Let's begin with an arginine. It sits on a strand of our target, the acyl-CoA thioester hydrolase YbgC from Alphaproteobacteria, and offers a binder two kinds of chemistry: a charged tip and a long stem for nonpolar side chains to lean on.

Here is the target: MTNRAPEHLHLVRVYYEDTDAGGVVYYSNYLGFAERARAELLRDSGIDQRTLLAKRGLMFAVRRCEAEYLKPGRLDDMLEVYSRCLEVKGASFLLEQLVKCTGETLVEMKVRLVCMKVDGRPTRLPEKLRKSLDGLLHAR

And here is our first lead, a 71-residue minibinder: MSSFFDSPDARFEVELEYPDGGKEVVEVVSYEELLELLRKLPSGIRIRVIILPKPKNFSKKLWEELDEIDR

Predicted complex (target, then binder):
């Protein structure tokens, strides 16, 4: 599995709106960057979240998120959000998301997502997503 | 936007490590409080945020259903 780490990459340019007066990215904005990266990972796996909600009444929610802030990002940085799958279960999956800049890791996150019906009850992952994530987890 | 972050069922443990080695754990019970806390923190503080479900009545049944599906 390990020689090829199947990672998804999402790029984010840091703008003034993302930073405090000193040009340092607000810690909370990294959660938003990571969420956007997850949305793109889902899209690449064949999941359009708008369609999933509208057609099947399903959505994803964060069950648990751990974020460790190591180094600051700054105005005009090009951030690289790397996402990889660590675990796939029946209704949930675990992602590692790393925010990097010029080879340095700024933020490390582990995020467990759960597929839920609109009434808030968990349900099985869409088969297309489960197979995509399972294949990535078990890929050579 | 994540529905769990906005959920009334979520609580947040924020672990702070200051440059002098001092440590602090702060619990906030809403996403709005989390954002306000994180926005005000200066640089140089090591921060770990753990987002957890609130206690037991509603969350316990929900997570038992999740555990069953994930078995």
């Amino acid at each position: 599995m390990t020689n090829r780490a199947p990672e998804h990459l999402h790029l984010v340019r840091v703008y003034y709106e993302d930073t405090d007066a000193g040009g340092v990215v607000y810690y909370s904005n990294y959660l938003g960057f990571a969420e956007r990266a997850r949305a793109e990972l889902l899209r690449d796996s064949g999941i359009d979240q708008r369609t999933l909600l509208a057609k099947r009444g399903l959505m994803f929610a964060v069950r648990r998120c751990e974020a460790e802030y190591l180094k600051p990002g700054r105005l005009d940085d090009m951030l690289e959000v790397y996402s990889r799958c660590l675990e796939v279960k029946g209704a949930s999956f675990l992602l590692e998301q790393l925010v990097k800049c010029t080879g340095e890791t700024l933020v490390e996150m582990k995020v467990r997502l759960v597929c839920m019906k609109v009434d808030g009850r968990p349900t099985r992952l869409p088969e297309k997503l489960r197979k995509s994530l399972d294949g990535l987890l078990h890929a050579r | 936007m994540s529905s769990f972050f906005d959920s009334p069922d979520a609580r947040f443990e924020v672990e702070l490590e200051y440059p002098d080695g001092g440590k602090e754990v702060v619990e906030v019970v809403s996403y709005e409080e989390l954002l306000e806390l994180l926005r005000k923190l200066p640089s140089g503080i090591r921060i770990r945020v753990i987002i957890l479900p609130k206690p037991k009545n509603f969350s316990k049944k929900l997570w038992e259903e999740l555990d069953e599906i994930d078995r």

Every structure and binding outcome we discuss is computed, and none is measured. The binder pairs its third strand with target residues C65 to Y69. Its first helix lies against target Y26 to S28, and its second reaches from that arginine, R63, to two target loops.

## Mutant 1: R39Y and I50P

Following R39Y and I50P, the complex shows impaired predicted binding. In the current lead, R39 in the first helix rests on target Y26, and I50 in the pairing strand lies against target R64 and E66. The mutant cannot be placed reliably. Proline suits strands poorly and may distort the pairing, but we cannot separate the two mutations.

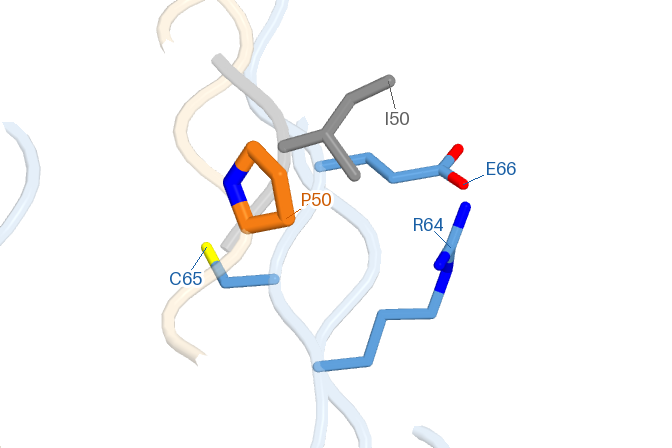
I50P is overlaid on the earlier pose beside target R64, C65 and E66, with the old side chain gray, the new one orange and target residues blue. Only one of the repeated predictions is pictured each time, with dashes for its possible hydrogen bonds; some don't hold up in repeat predictions, and the text doesn't count them.

## Mutant 2: W63F

If we make W63F, the binder is expected to bind about equally well. Either ring, projecting from the second helix, leans on target R63, and binder V49 gains contact with target Y69. The smaller aromatic seems sufficient, but we keep the current lead.

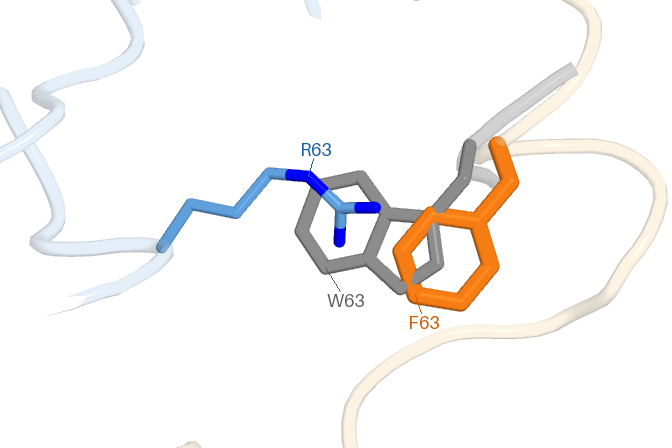
W63F is shown beside target R63.

## Mutant 3: F4M, I50K and L66F

The predicted effect of F4M, I50K and L66F on binding is detrimental. Beforehand, binder loop residue F4 touches target V62, I50 meets target R64 and E66, and L66 in the second helix nestles among target R63, V114 and P122. No dependable pose emerges afterward. Phenylalanine might crowd that niche, though either other mutation could be responsible.

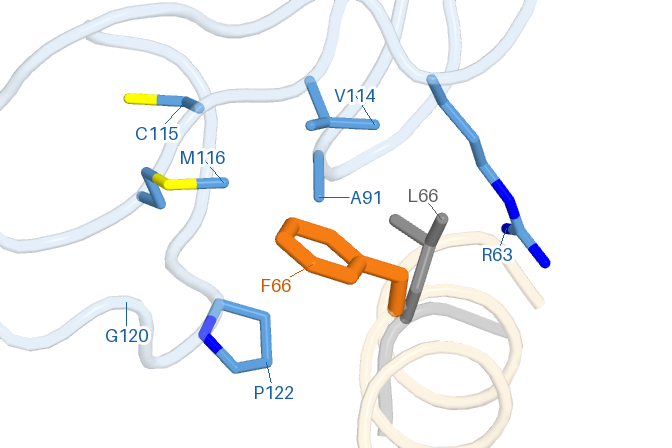
L66F is shown among target R63, A91, V114, C115, M116, G120 and P122.

## Mutant 4: I50V

Following I50V, modelled binding is essentially unchanged. Valine, branched and strand-friendly like isoleucine, still reaches target R64 and E66. Binder R48 and V49 add packing against target E66 and Y69 respectively, without displacing the current lead.

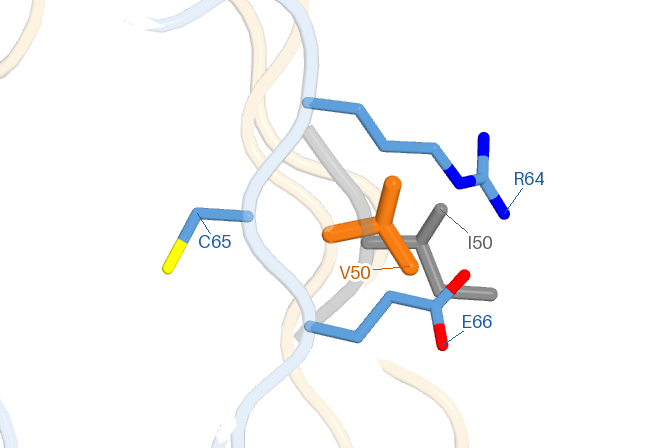
I50V is shown with target R64, C65 and E66.

## Mutant 5: L35K

With L35K, the binder is predicted to bind about as well. Lysine in the first helix rests on target S28 as leucine does, presumably using its hydrocarbon stem. We keep leucine.

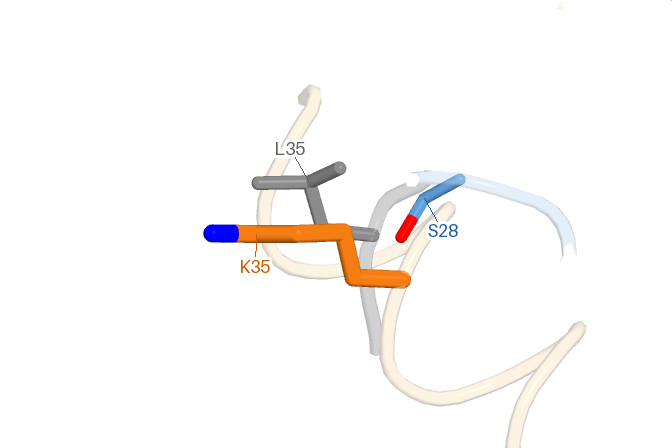
L35K is shown next to target S28.

## Mutant 6: L41K

The computed effect of L41K is neutral. This binder loop position only grazes target Y27 with either side chain, which may be why a charge is tolerated. Binder V49 again picks up target Y69, and the current lead stands.

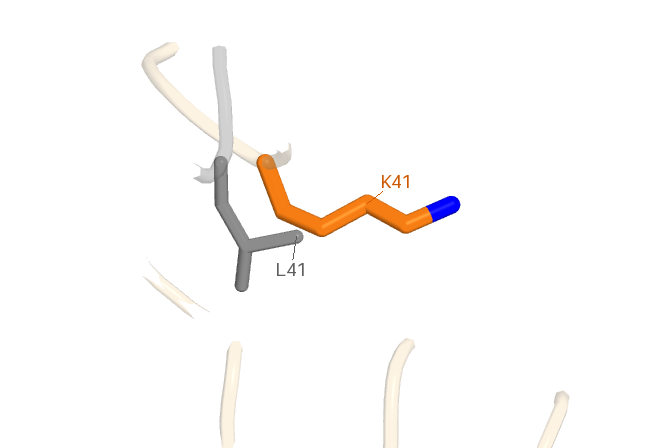
L41K is shown with the old binder overlaid on the new pose and no target residue near enough to draw.

## Mutant 7: D70E

Following D70E, predicted binding is impaired. D70, in the second helix, lies against target K89 and hydrogen-bonds to the backbone of target G90, A91 and S92, and to the S92 side chain. With glutamate, the binder's placement becomes uncertain. The charge is the same, so I infer that one extra methylene spoils a precise fit.

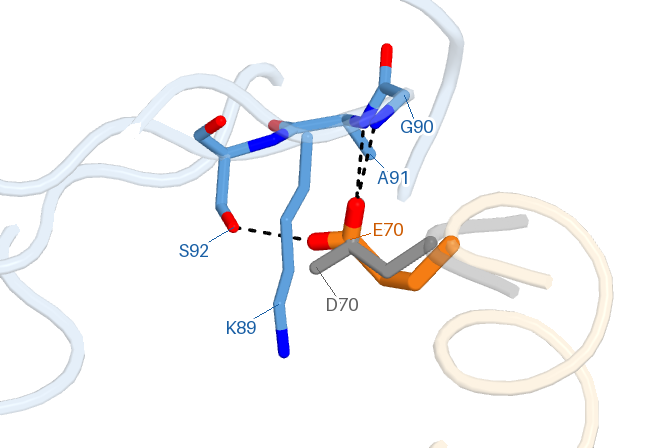
D70E is shown with target K89, G90, A91 and S92.

## Mutant 8: F5Y

If we make F5Y, expected binding stays about the same. Binder loop residue F5 sits against target V62 and C65, whereas the more polar tyrosine only brushes V62. Binder P53 gains contact with target V62 and R63, perhaps compensating. We keep phenylalanine.

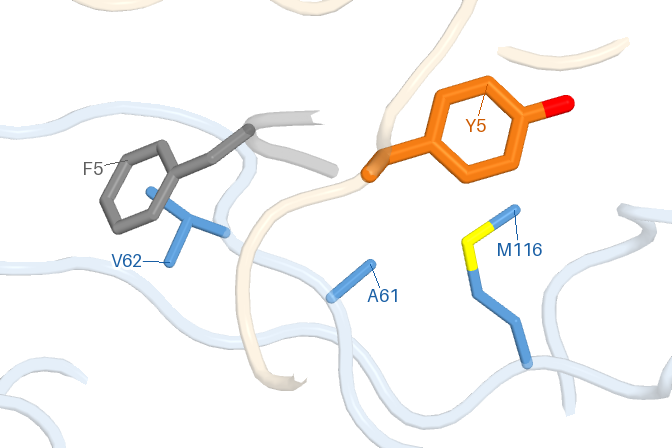
F5Y is shown near target A61, V62 and M116, with the old binder overlaid on the new pose.

## Mutant 9: L38T

The effect of L38T on predicted binding is neutral. In the first helix, the shorter threonine keeps target Y27 but lets go of S28, so that contact looks dispensable. The current lead stays.

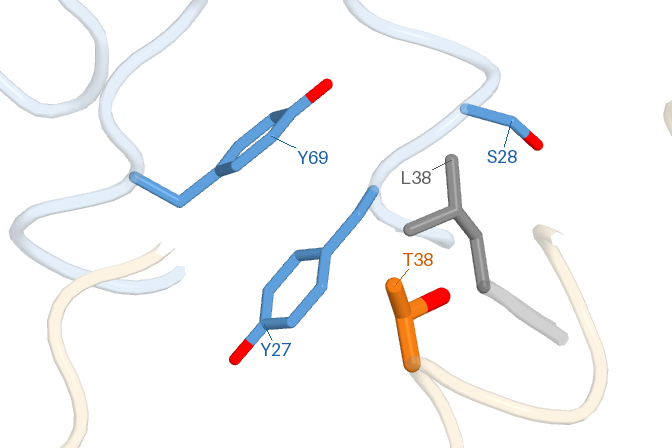
L38T is shown with target Y27, S28 and Y69.

## Mutant 10: G44A

Following G44A, the modelled complex shows much the same binding. Neither residue at this binder loop position contacts the target consistently, so the added methyl probably has little to do. Binder R48 and V49 gain packing on target E66 and Y69, but we leave the mutation behind.

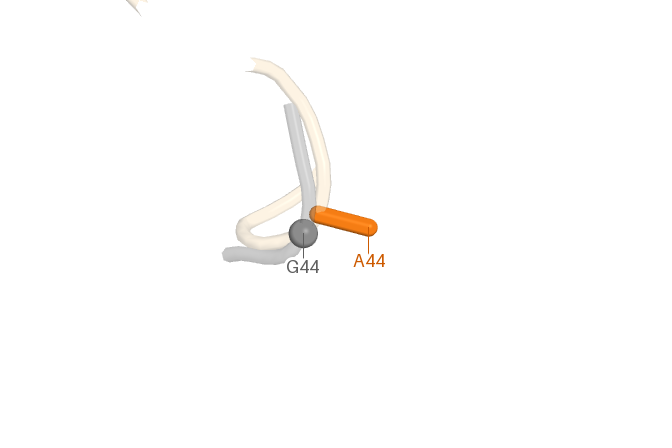
G44A is shown with the old binder overlaid on the new pose and no target residue within drawing range.

## Mutant 11: F5I and L38T

Make F5I and L38T together, and the binder is predicted to bind about equally well. Isoleucine trades target V62 and C65 for another nonpolar partner, target L31, while threonine again keeps only target Y27. The binder's N-terminal loop appears adaptable. Neither mutation is retained.

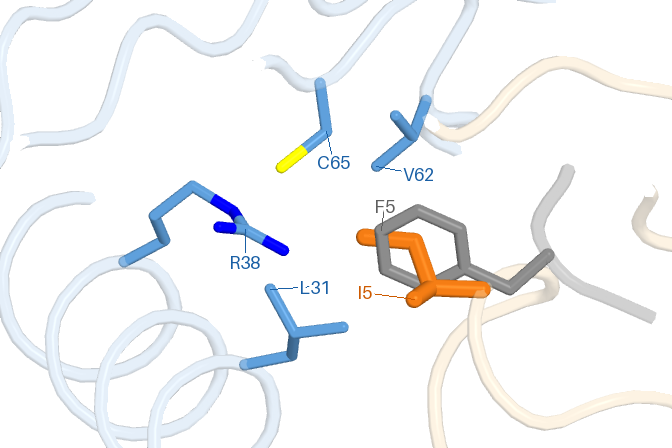
F5I is shown among target L31, R38, V62 and C65.

## Mutant 12: S2F and I47F

The computed effect of S2F and I47F is neutral. Binder loop position 2 goes from skimming target E35 to hydrogen-bonding with it through the binder backbone. In the pairing strand, F47 still lies against target Y27 and Y69 but loses the backbone hydrogen bond to Y69. Gain and loss may cancel, and we still hold the starting design.

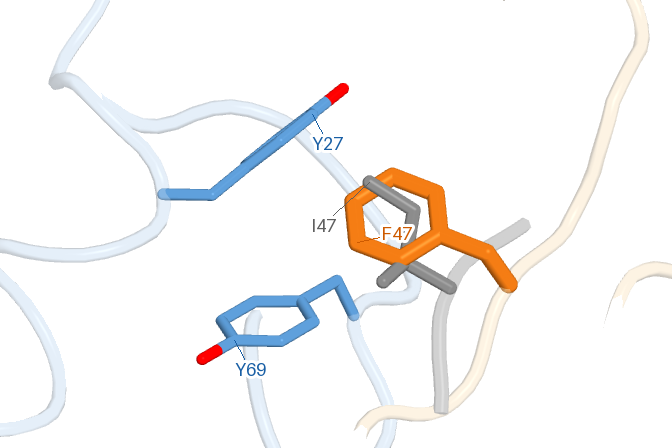
I47F is shown with target Y27 and Y69.

## Mutant 13: L34F and L62F

Following L34F and L62F, the complex shows improved predicted binding. In the first helix, position 34 goes from no consistent contact to brushing target Y69. In the second, L62 meets only target R121, whereas F62 spreads across target M116, G120, R121 and P122. Binder P53 also gains target R63. A broad ring plausibly suits that methionine and proline surface, though neither mutation is tested alone. Both enter the current lead.

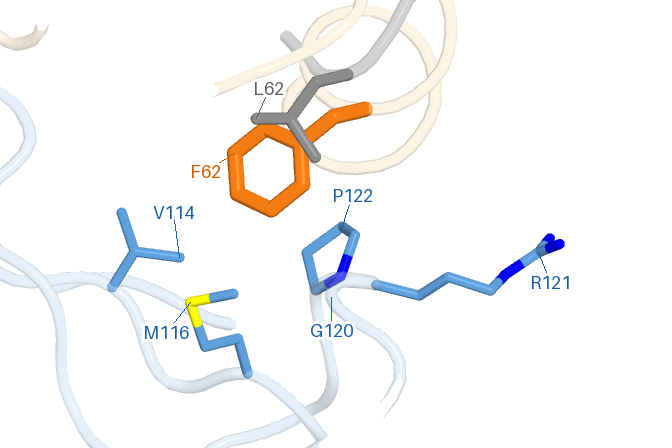
L62F is shown with target V114, M116, G120, R121 and P122.

## Mutant 14: L52V

If we make L52V, the binder is expected to bind better. Yet leucine, in the pairing strand, rests on target R64, while valine only skims R63 and R64. Elsewhere, binder S2 gains a backbone hydrogen bond to target E35, and binder L38 and R39 pick up target S28 and Y26. Binder F5, Y31 and L38 lose target C65, S28 and Y27, respectively.

These contacts offer no clear explanation, although valine's preference for strands might contribute. We carry V52 forward.

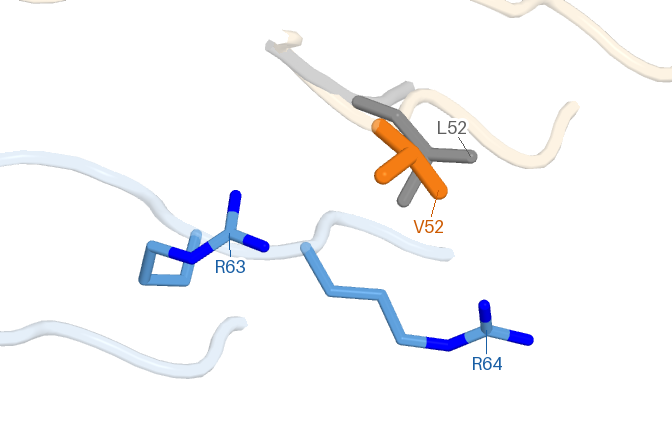
L52V is shown beside target R63 and R64.

## Mutant 15: F62M

The predicted effect of F62M is neutral. In the current lead, F62 presses on target M116 and P122, while methionine only grazes target G120, R121 and P122. The lighter contact has no evident cost, so we should be cautious about crediting the ring for the earlier gain. We keep F62.

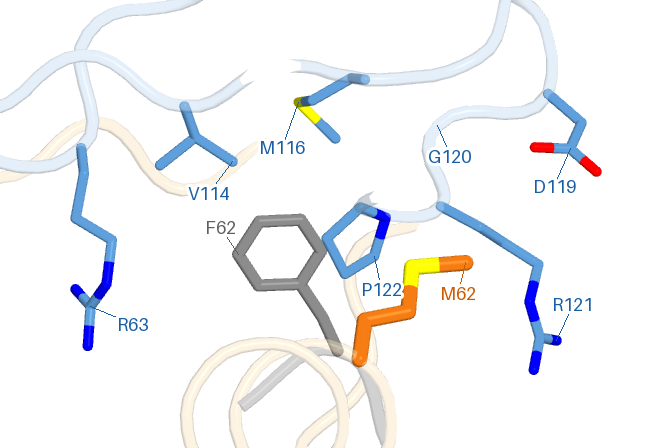
F62M is shown among target R63, V114, M116, D119, G120, R121 and P122.

## Mutant 16: S2N, I50V and I69L

Following S2N, I50V and I69L, modelled binding improves. N2 keeps the backbone hydrogen bond to target E35, and V50 stays on target E66. In the second helix, L69 gives up target G90, retains A91, P122, T123 and R124, and adds a hydrogen bond from its backbone to R124. That may help, even as binder R48 nears the like-charged target R64, but we cannot assign credit. All three mutations join the current lead.

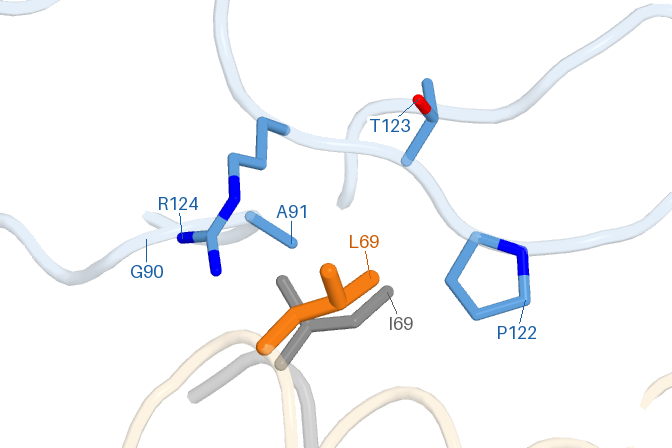
I69L is shown with target G90, A91, P122, T123 and R124.

## Mutant 17: W63F

If we make W63F now, the binder is predicted to bind better. Phenylalanine leans on target R63 as tryptophan does, while binder F58 gains R63 and binder N57 and F62 gain target G120. Remember that this mutation was neutral in the starting design. Perhaps the smaller ring lets its neighbors settle closer only in this altered background. We keep it.

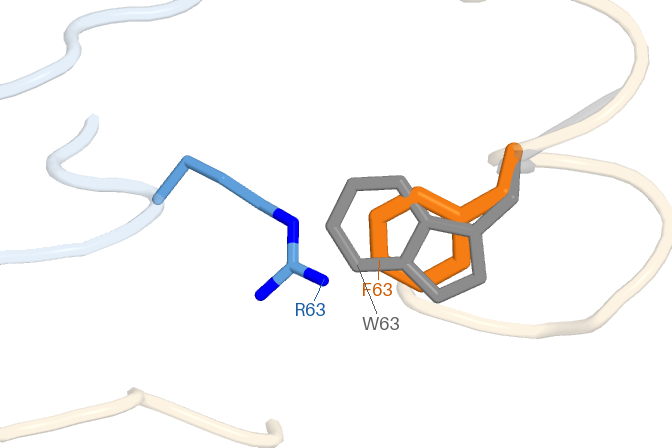
W63F is shown against target R63.

## Mutant 18: F4R, F5Y and I51K

The computed effect of F4R, F5Y and I51K is strongly detrimental. In the current lead, F4 covers target V62 and C65, F5 covers target M59 and M116, and I51 both touches target C65 and pairs with its backbone. The mutant has no trustworthy pose. Since F5Y was tolerated earlier, I suspect the two charges facing nonpolar surface, though the background differs and neither is tested alone.

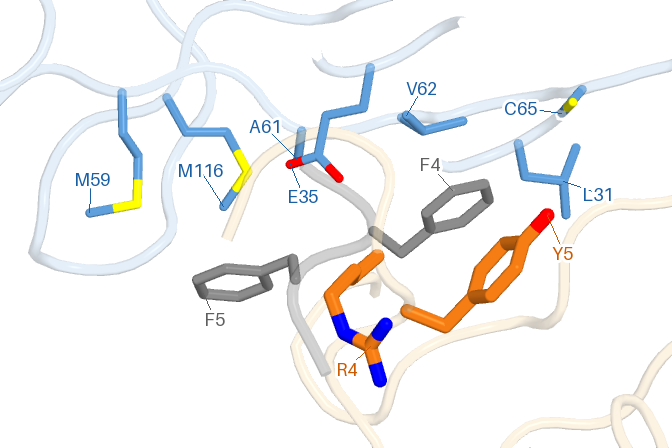
F4R and F5Y are shown with target L31, E35, M59, A61, V62, C65 and M116.

## What this target wants

Our best design carries S2N, L34F, I50V, L52V, L62F, W63F and I69L. It is predicted to bind far better than the start, with a confidently modelled interface.

Here is its sequence: MNSFFDSPDARFEVELEYPDGGKEVVEVVSYEEFLELLRKLPSGIRIRVVIVPKPKNFSKKFFEELDELDR

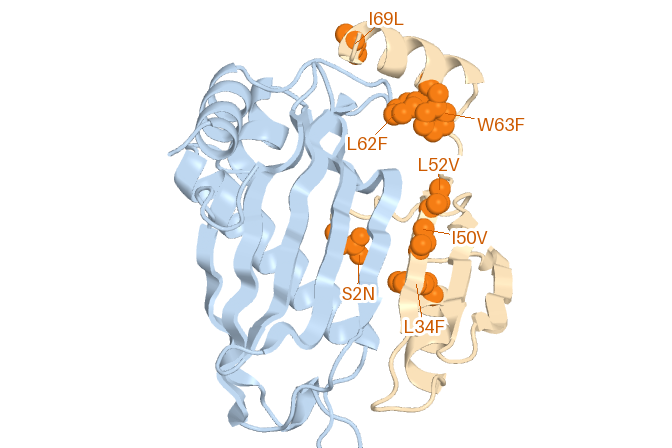
The final complex shows the target in pale blue and the binder in pale orange, with side chains that differ from the start as orange spheres.

The predictions favor a binder strand whose positions 47, 49 and 51 pair with the backbone of target Y69, A67 and C65. Branched nonpolar residues suit it, including valines at 50 and 52, while binder R46 and R48 form salt bridges with target E68 and E66. Nearby, binder F4 and F5 cover nonpolar surface, and the first helix tolerates polar substitutions at 35 and 38.

On the second helix, they favor phenylalanine or methionine at 62, phenylalanine at 63 against our opening arginine once the other mutations are present, and leucines at 66 and 69 around target P122. Binder E65 pairs with target R121, and position 70 calls for aspartate against target G90 to S92.

The clearest thing to avoid is lengthening that aspartate. Proline or lysine in the middle of the pairing strand, replacement of F4 and extra bulk at binder position 66 are also suspect, though we see them only alongside other mutations.